# Side-chain preferences of a minibinder for a PAS domain protein

A loop tyrosine stands out in this binding site, lying between a hydrophobic patch and several acidic side chains. It belongs to the target, a PAS domain S-box-containing protein from Gammaproteobacteria, which is paired here with a three-helix minibinder of 75 residues. All structures and binding effects described below are computed, and none is measured in the laboratory.

Target sequence: MPTLPMLDPKLLERIVQNSEDGIVIAEQEGDDNVLIYVNKGFEKLTGYSADEILYQDCRFLQGDDRDQQALDRIRAAIQAGQACREIVRNYRKDGSMFWNELSITPVYNEEDQLTYYIGVQKDVTELMHLRHTLAQAS

Starting binder sequence: MAKRIPGKSKEETGERYRQAEKKYPEFFGLLKRFNRLLNENLDARERGDTEEAARLRRQIAETFPLYKAAKKRVQ

This is the structural model for those sequences.
């Protein structure tokens, strides 16, 4: 009977520690990574409800904005089976942009030979505006 | 920057989900149950309700193989 790596106590504790952020779990499906879990924080952050985004590839938040160096680093880390943390532009359901500090942790499940990804999203838009303001003051 | 708002509209995303759910109702029912149980487990852990968290973890463990079996039938 296949088990799920998120039942690992260390991963569950990590999810609890980040419960105010957007939390997702993605399951590998060929070249896609499809959402099998989203928390309420993710729904609030993005404006999408779970019942419209489950089992869709998690890249939908990028929209047409695919020319970001951070996305290349994410892709490389995923191909290497390594965790990553990047700040990317994402787009809410209403079309507004936000800066997403995205942390991705891969978890390989030997029983089904698939990789699962724990994604934590933090809205850092205000921080990015502050950084811009301070850089201009220099 | 983008000339238009990037990403799928609410109506397009919801329509794709509804069409897929009509085609594979057992599969999406199990996926929604899995998602709900994980949210309930997280809530129980946040409030320190270790008995409820353990009960929900067992239900999650029972649901995941059913989801995987249903996934094989839709592939």
């Amino acid at each position: 009977m296949p088990t799920l790596p998120m039942l690992d106590p260390k991963l569950l504790e990590r999810i609890v520690q980040n419960s105010e952020d957007g939390i997702v779990i993605a399951e590998q499906e060929g070249d896609d990574n499809v959402l099998i879990y989203v928390n309420k924080g993710f729904e609030k952050l993005t404006g999408y409800s779970a019942d419209e985004i489950l089992y869709q590839d998690c890249r939908f938040l990028q929209g047409d904005d695919r020319d970001q160096q951070a996305l290349d680093r994410i892709r490389a880390a995923i191909q290497a089976g390594q965790a990553c943390r990047e700040i990317v532009r994402n787009y809410r359901k209403d079309g507004s942009m936000f800066w997403n500090e995205l942390s991705i942790t891969p978890v390989y499940n030997e029983e089904d030979q698939l990789t699962y990804y724990i994604g934590v999203q933090k809205d850092v838009t205000e921080l990015m505006h502050l950084r811009h303001t301070l850089a201009q003051a220099s | 920057m983008a000339k238009r708002i990037p990403g799928k509209s609410k109506e397009e995303t919801g329509e794709r989900y509804r069409q897929a759910e009509k085609k594979y109702p057992e599969f999406f029912g199990l996926l929604k149950r899995f998602n709900r149980l994980l949210n309930e487990n997280l809530d129980a852990r946040e409030r320190g309700d270790t008995e409820e968290a353990a009960r929900l973890r067992r239900q999650i463990a029972e649901t995941f193989p059913l989801y995987k079996a249903a996934k094989k039938r839709v592939q």

Each mutant is compared with the baseline, meaning the best design up to that point. Mutations are always in the binder, and target residues are identified as such.

## Helix 2 and the amino-terminal region

Following mutation of Asn41 to Tyr in helix 2, the complex is predicted to be about equally stable. The asparagine only grazes target Leu12, whereas the larger ring rests against it. Meanwhile, Ile5, Pro6 and Thr13 lose their contacts with target Gly95, Tyr91 and Tyr48, respectively. With no net gain, the starting design remains the baseline.

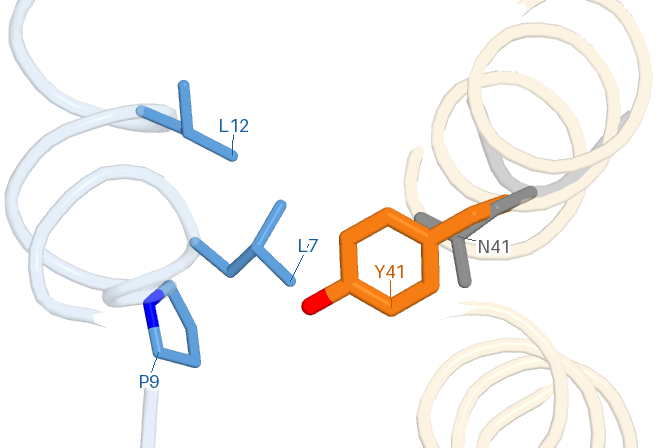
Asn41 to Tyr, with the old side chain in gray, the new one in orange, and target Leu7, Pro9 and Leu12 in blue. Only one of the repeated predictions is pictured each time, with dashes for its possible hydrogen bonds; the description keeps to bonds found in a majority of the models.

The mutant combining Met1 to Leu with Lys10 to Asn is expected to bind more tightly than the baseline. Neither residue at position 1 holds a steady contact with the target. In helix 1, Lys10 lies against the like-charged target Lys93, while Asn10 hydrogen bonds to that residue's backbone and to target Tyr48. Exchanging repulsion for hydrogen bonds plausibly helps, although the two mutations are not tested separately. Both are carried forward.

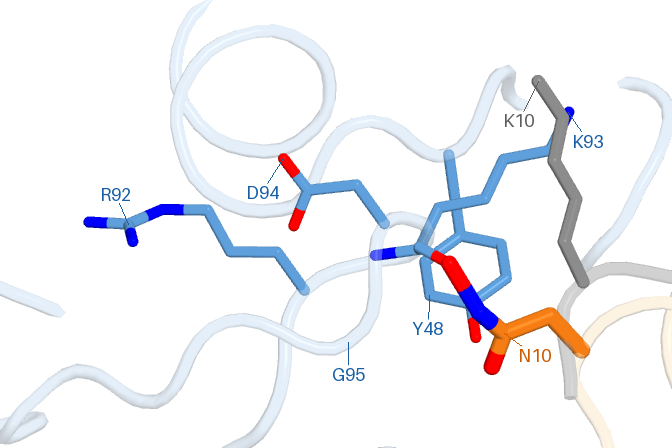
Lys10 to Asn near target Tyr48 and Lys93, with the old binder superposed on the new pose.

In the Asn35 to Leu variant, predicted recognition of the target is far poorer. Asn35, in the middle of helix 2, lies against target Tyr37 and Leu54 and hydrogen bonds to the backbone of target Val38. Leucine is similar in size but has no polar group to offer that backbone, which may explain the loss. The mutant yields no reliable bound structure in which to check this, and Asn35 stays.

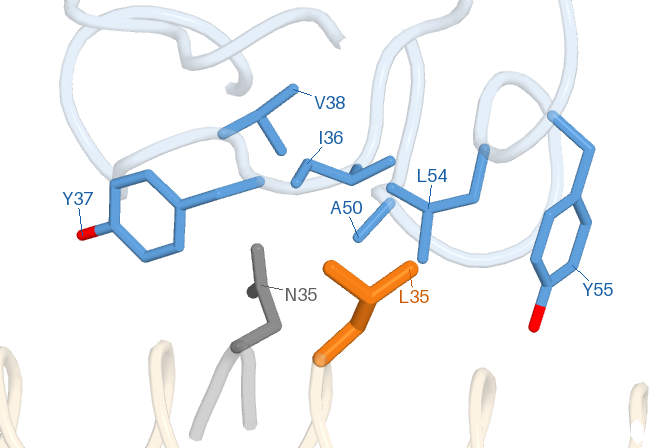
Asn35 to Leu beside target Tyr37, Val38 and Leu54.

In this binder, Ala2 to Tyr together with Phe27 to Trp reduces predicted binding. Position 2 has no lasting target contact before or after, and both aromatic residues at position 27, in helix 2, meet target Tyr55. In helix 1, Thr13 loses a backbone hydrogen bond to target Gln56, and Tyr17 parts from target Glu52. The added bulk may shift this helix, but neither mutation can be singled out, and both are dropped.

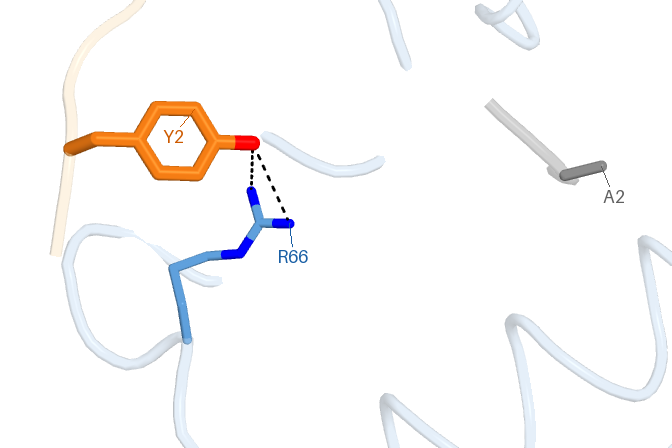
Ala2 to Tyr and target Arg66, with the old binder superposed on the new pose.

Introduced together, Ile5 to Asp and Phe34 to Thr are a setback for computed binding. Loop position 5 is marginal to the interface with either residue. Phe34 reaches from helix 2 to target Leu7 and Ile36, while the short, polar threonine finds no steady partner. Phe64 also trades target Tyr116 for target Pro5 and Leu7. Lost hydrophobic packing is a reasonable explanation, though the aspartate may contribute, and the baseline is unchanged.

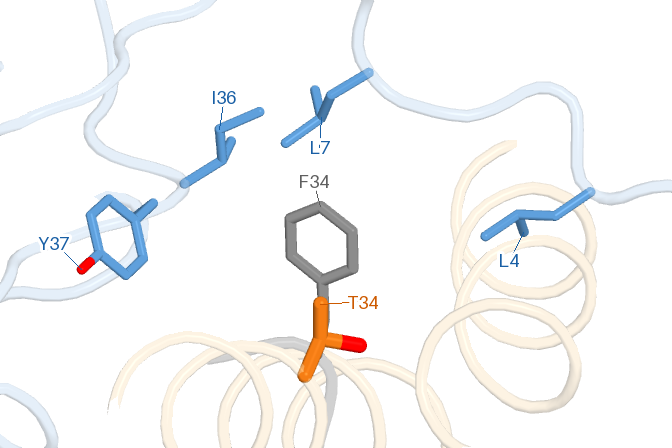
Phe34 to Thr among target Leu4, Leu7, Ile36 and Tyr37.

## The middle of helices 2 and 3

After mutation of Ala61 to Leu in helix 3, the modelled complex is about as stable as before. Alanine makes no persistent contact, and leucine extends to target Leu4. The added hydrophobic contact brings no evident benefit, so Ala61 is retained.

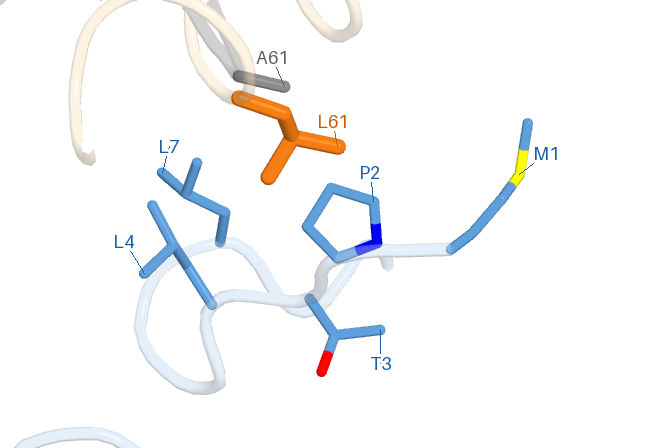
Ala61 to Leu near target Pro2, Leu4 and Leu7.

The Asn35 to Ser mutant is predicted to bind on a par with the baseline. Serine still touches target Tyr37 and Leu54 but lacks the hydrogen bond to the backbone of target Val38. That particular bond therefore appears dispensable, and the contrast with leucine suggests a more general preference for a compact, polar residue. The baseline keeps asparagine.

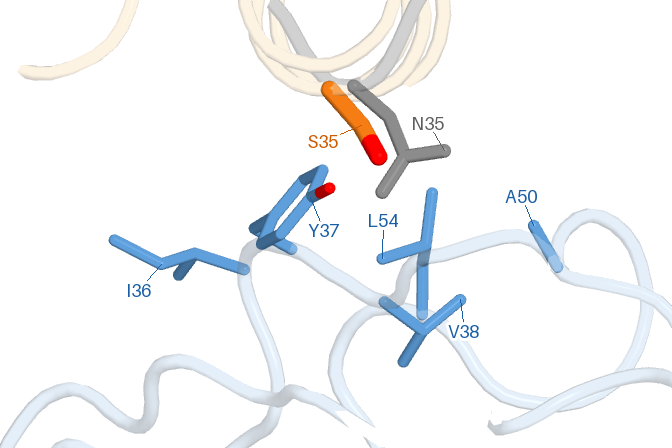
Asn35 to Ser beside target Tyr37, Val38 and Leu54.

## The target's acidic edge

In the Pro6 to Arg variant, computed recognition of the target is better. Pro6, in the amino-terminal loop, only brushes target Arg66, whereas arginine forms a salt bridge with target Asp32. The neighbouring contacts rearrange: Asn10 leaves target Lys93, Tyr17 meets target Gln56, and Lys32 meets target Asp51. The new charge pair probably helps to anchor the loop, and this mutant becomes the baseline.

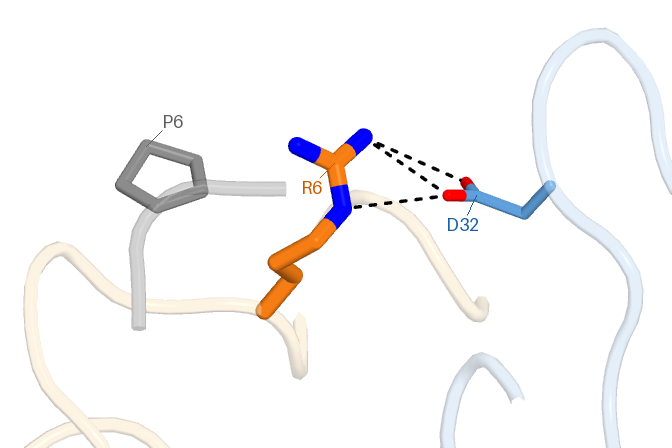
Pro6 to Arg and target Asp32, with the old binder superposed on the new pose.

In this binder, Ala2 to Lys weakens predicted binding. With Arg6 present, Ala2 sits against target Glu29 and Asp32 and makes a backbone hydrogen bond to the former. Lysine loses these contacts despite its complementary charge, and Tyr67 loses its packing against target Glu27. A small side chain seems to let the loop approach closely, and alanine is kept.

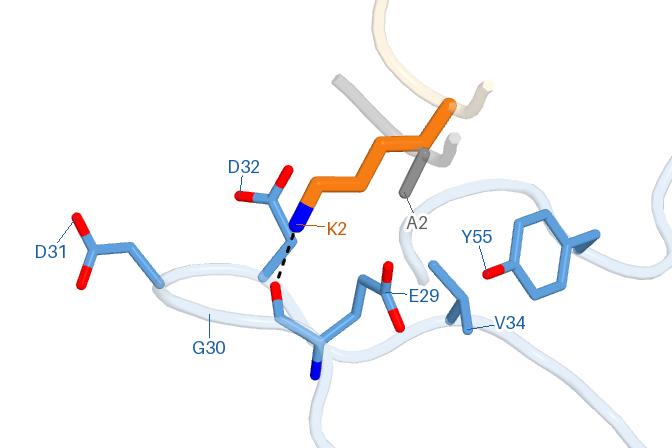
Ala2 to Lys near target Glu29, Asp31 and Asp32.

Introduced as a pair, Glu21 to Lys and Phe27 to Ile are roughly neutral for predicted binding. Glu21 in helix 1 scarcely reaches target Asp51, but lysine forms a salt bridge with it and a hydrogen bond to its backbone. Ile27 gives up the contact with target Tyr55, which Ile5 and Phe28 now touch. Gains and losses may cancel, and neither mutation is adopted.

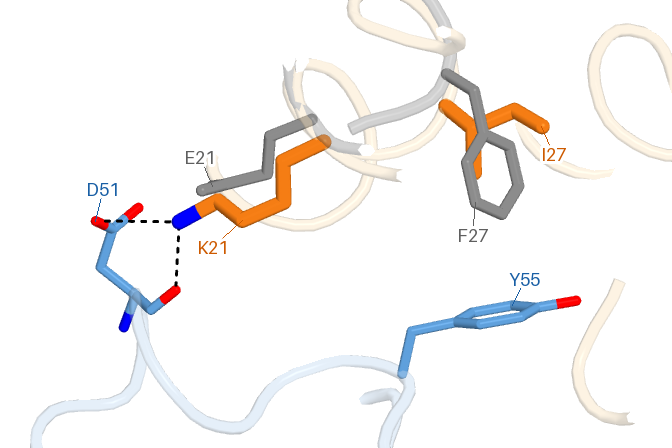
Glu21 to Lys and Phe27 to Ile, with target Asp51 and Tyr55.

## Helix 3 and the target's amino terminus

Following mutation of Phe64 to Val, the computed stability of the complex is about the same. Phenylalanine lies against target Thr3, Leu4 and Tyr116, while valine contacts target Leu7 instead. Tyr67 loses its hydrogen bond to target Glu27, and Lys32 gains one to the backbone of target Asp51. The interface apparently adjusts to a smaller hydrophobic residue, but Phe64 remains in the baseline.

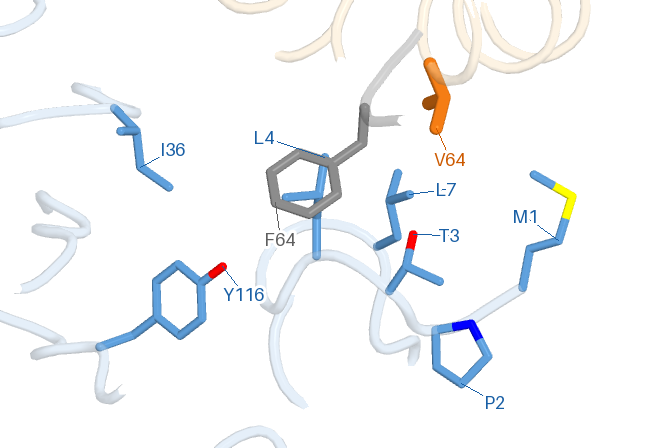
Phe64 to Val among target Thr3, Leu4, Leu7 and Tyr116.

The Pro65 to Glu mutant is expected to bind about as tightly as the baseline. Proline touches target Met1, and glutamate has no stable partner. Lys68 loses its bonds to target Glu27 and Tyr116, and Lys71 its salt bridge to target Glu29. New packing of Arg45 against target Leu12 and of Ile60 against target Leu7 may compensate. The mutation is not carried forward.

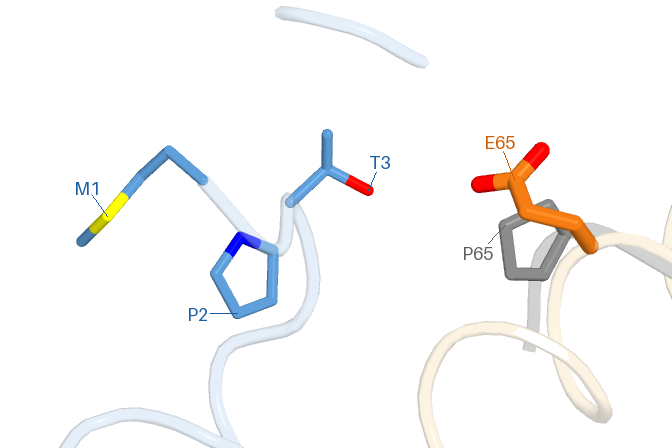
Pro65 to Glu beside target Met1, Pro2 and Thr3.

In the variant combining Lys3 to Arg with Pro65 to Glu, predicted recognition is essentially intact. Either basic residue at loop position 3 only skims target Glu29 and Asp32. Glu65 again loses the contact with target Met1, and Lys68 again loses its bonds to target Glu27 and Tyr116, suggesting that binding does not depend heavily on them. The baseline stands.

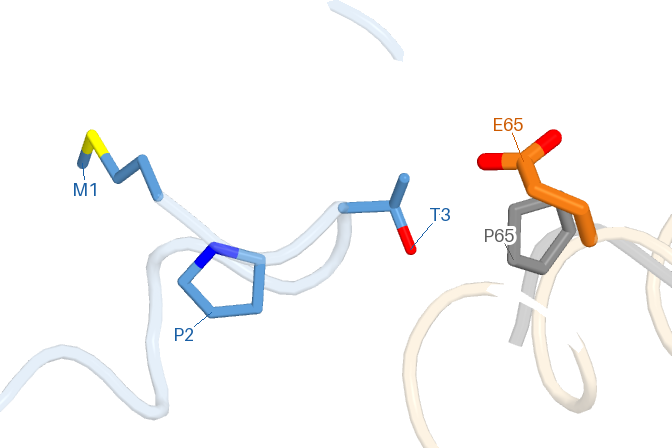
Pro65 to Glu in the double mutant, with target Met1, Pro2 and Thr3.

## Helices 1 and 2 around target Leu54

In this binder, Asn35 to Ala sharply reduces predicted binding. The mutant cannot be placed on the target with confidence and is set aside. A methyl group would offer less packing against target Tyr37 and Leu54 and no polarity near the backbone of target Val38. Since the tolerated serine differs from alanine only by a hydroxyl, polarity is the likelier requirement.

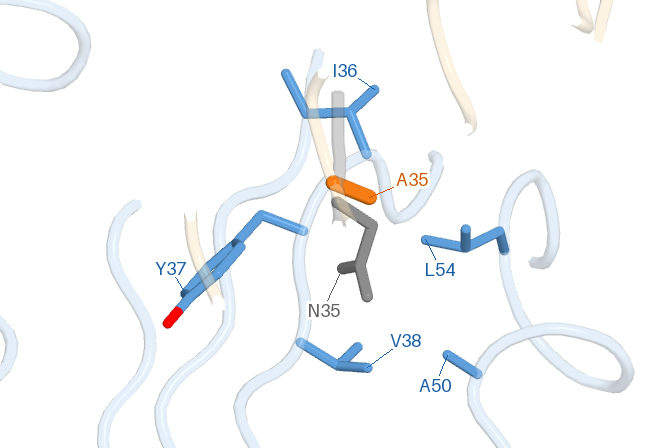
Asn35 to Ala beside target Tyr37, Val38 and Leu54.

Introduced together, Tyr17 to Ala and Asn35 to Thr are a large setback for computed binding, leaving no dependable bound arrangement. In the baseline, Tyr17 hydrogen bonds to the backbone of target Asp51 and Leu54 and lies against target Glu52, Leu54 and Gln56. Alanine removes that ring, while threonine, although polar, brings a branched side chain to the sensitive position 35. Either or both could be responsible, and neither is kept.

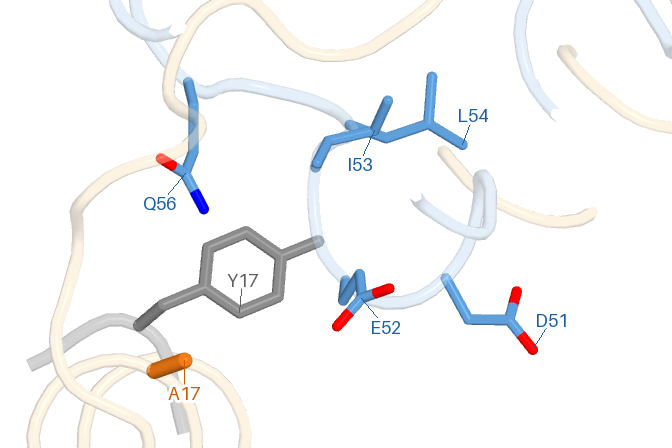
Tyr17 to Ala near target Asp51, Glu52, Leu54 and Gln56, with the mutant superposed on the earlier design's pose.

Following mutation of Leu31 to Gln, the complex is predicted to be much less stable. Leu31 projects from helix 2 into the patch formed by target Ile36, Leu54 and Tyr55. Burying a polar amide there would probably cost hydrogen bonds to water without replacing them. No well-defined complex emerges for the mutant, and leucine stays.

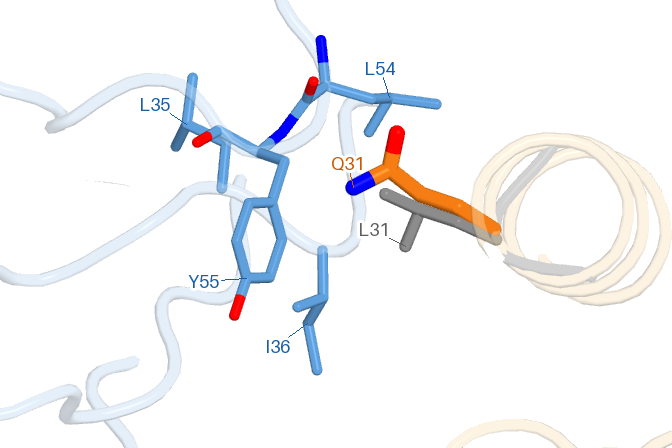
Leu31 to Gln among target Ile36, Leu54 and Tyr55, with the mutant superposed on the earlier design's pose.

The Lys32 to Arg mutant roughly matches the baseline in predicted affinity. Lysine at this helix 2 position simply rests against target Asp51, while arginine adds a salt bridge and a hydrogen bond to its backbone. The contacts do not explain the absence of a gain, and Lys32 is retained.

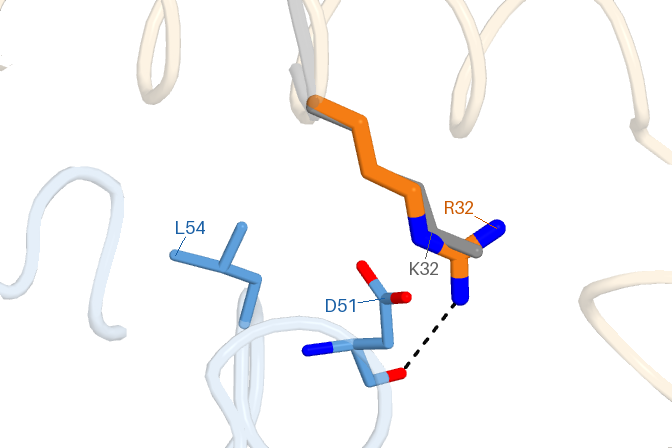
Lys32 to Arg beside target Asp51 and Leu54.

In the variant carrying Thr13 to Arg and Phe27 to Leu, modelled recognition is about unchanged. Thr13 in helix 1 lies at the fringe of target Gln56, whereas arginine hydrogen bonds to it and also reaches target Phe60. Leu27 preserves the contact with target Tyr55, so an aromatic ring seems unnecessary there, at least alongside Arg13. Neither mutation is taken forward.

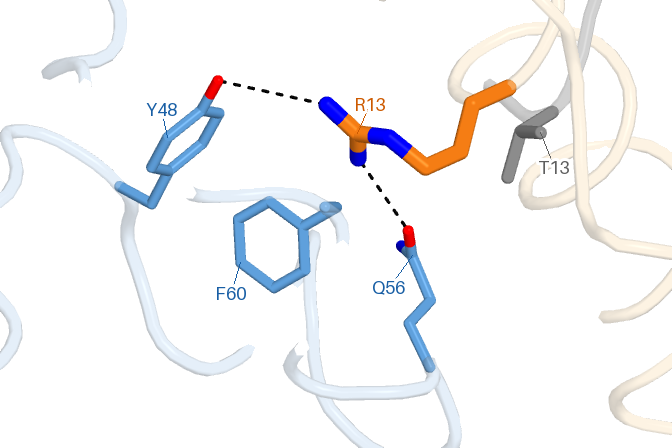
Thr13 to Arg near target Tyr48, Gln56 and Phe60.

In this binder, Tyr17 to Leu boosts predicted binding. Leucine gives up the tyrosine's hydrogen bonds to the target backbone and only lightly touches target Glu52, Leu54, Tyr55 and Gln56. However, Ile5 and Phe28 now settle against target Tyr55, and Arg6 adds packing against target Asp32. The smaller side chain may let these neighbours seat more closely, and the mutation is kept.

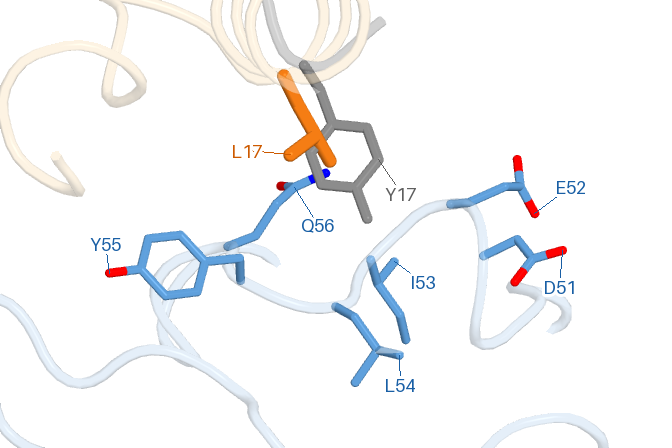
Tyr17 to Leu beside the target segment from Asp51 to Gln56.

## The interface as a whole

The best design carries Met1 to Leu, Pro6 to Arg, Lys10 to Asn and Tyr17 to Leu. It is predicted to bind far better than the starting design, and its interface is modelled with confidence.

Final binder sequence: LAKRIRGKSNEETGERLRQAEKKYPEFFGLLKRFNRLLNENLDARERGDTEEAARLRRQIAETFPLYKAAKKRVQ

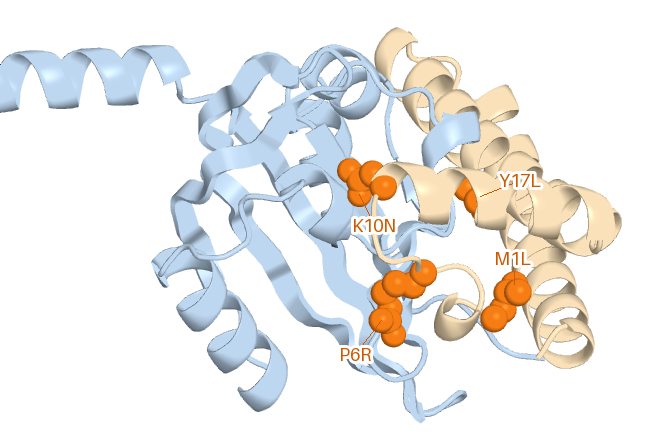
The final complex, with the target in pale blue, the binder in pale orange, and the side chains that differ from the start as orange spheres.

The predictions favor an interface centred on helix 2. Position 31 calls for a hydrophobic residue against target Ile36, Leu54 and Tyr55, and position 35 for a compact polar one, asparagine or serine, beside target Tyr37 and Leu54. A large hydrophobic residue also seems preferred at position 34, though that evidence comes from a double mutant. Leu38 and Asn39 meet target Tyr37, and Leu42 meets target Ile15 and Val16, but these positions are untested.

Around this centre, the predictions favor arginine at position 6 to pair with target Asp32, a small residue at position 2, and leucine over tyrosine at position 17. Neutral asparagine is probably preferable to lysine at position 10. Helix 3 tolerates the substitutions tried at positions 61, 64 and 65, and added salt bridges to target Asp51 bring no net predicted gain. The changes to avoid are a polar residue at position 31, a nonpolar one at position 35 and, less severely, a long side chain at position 2.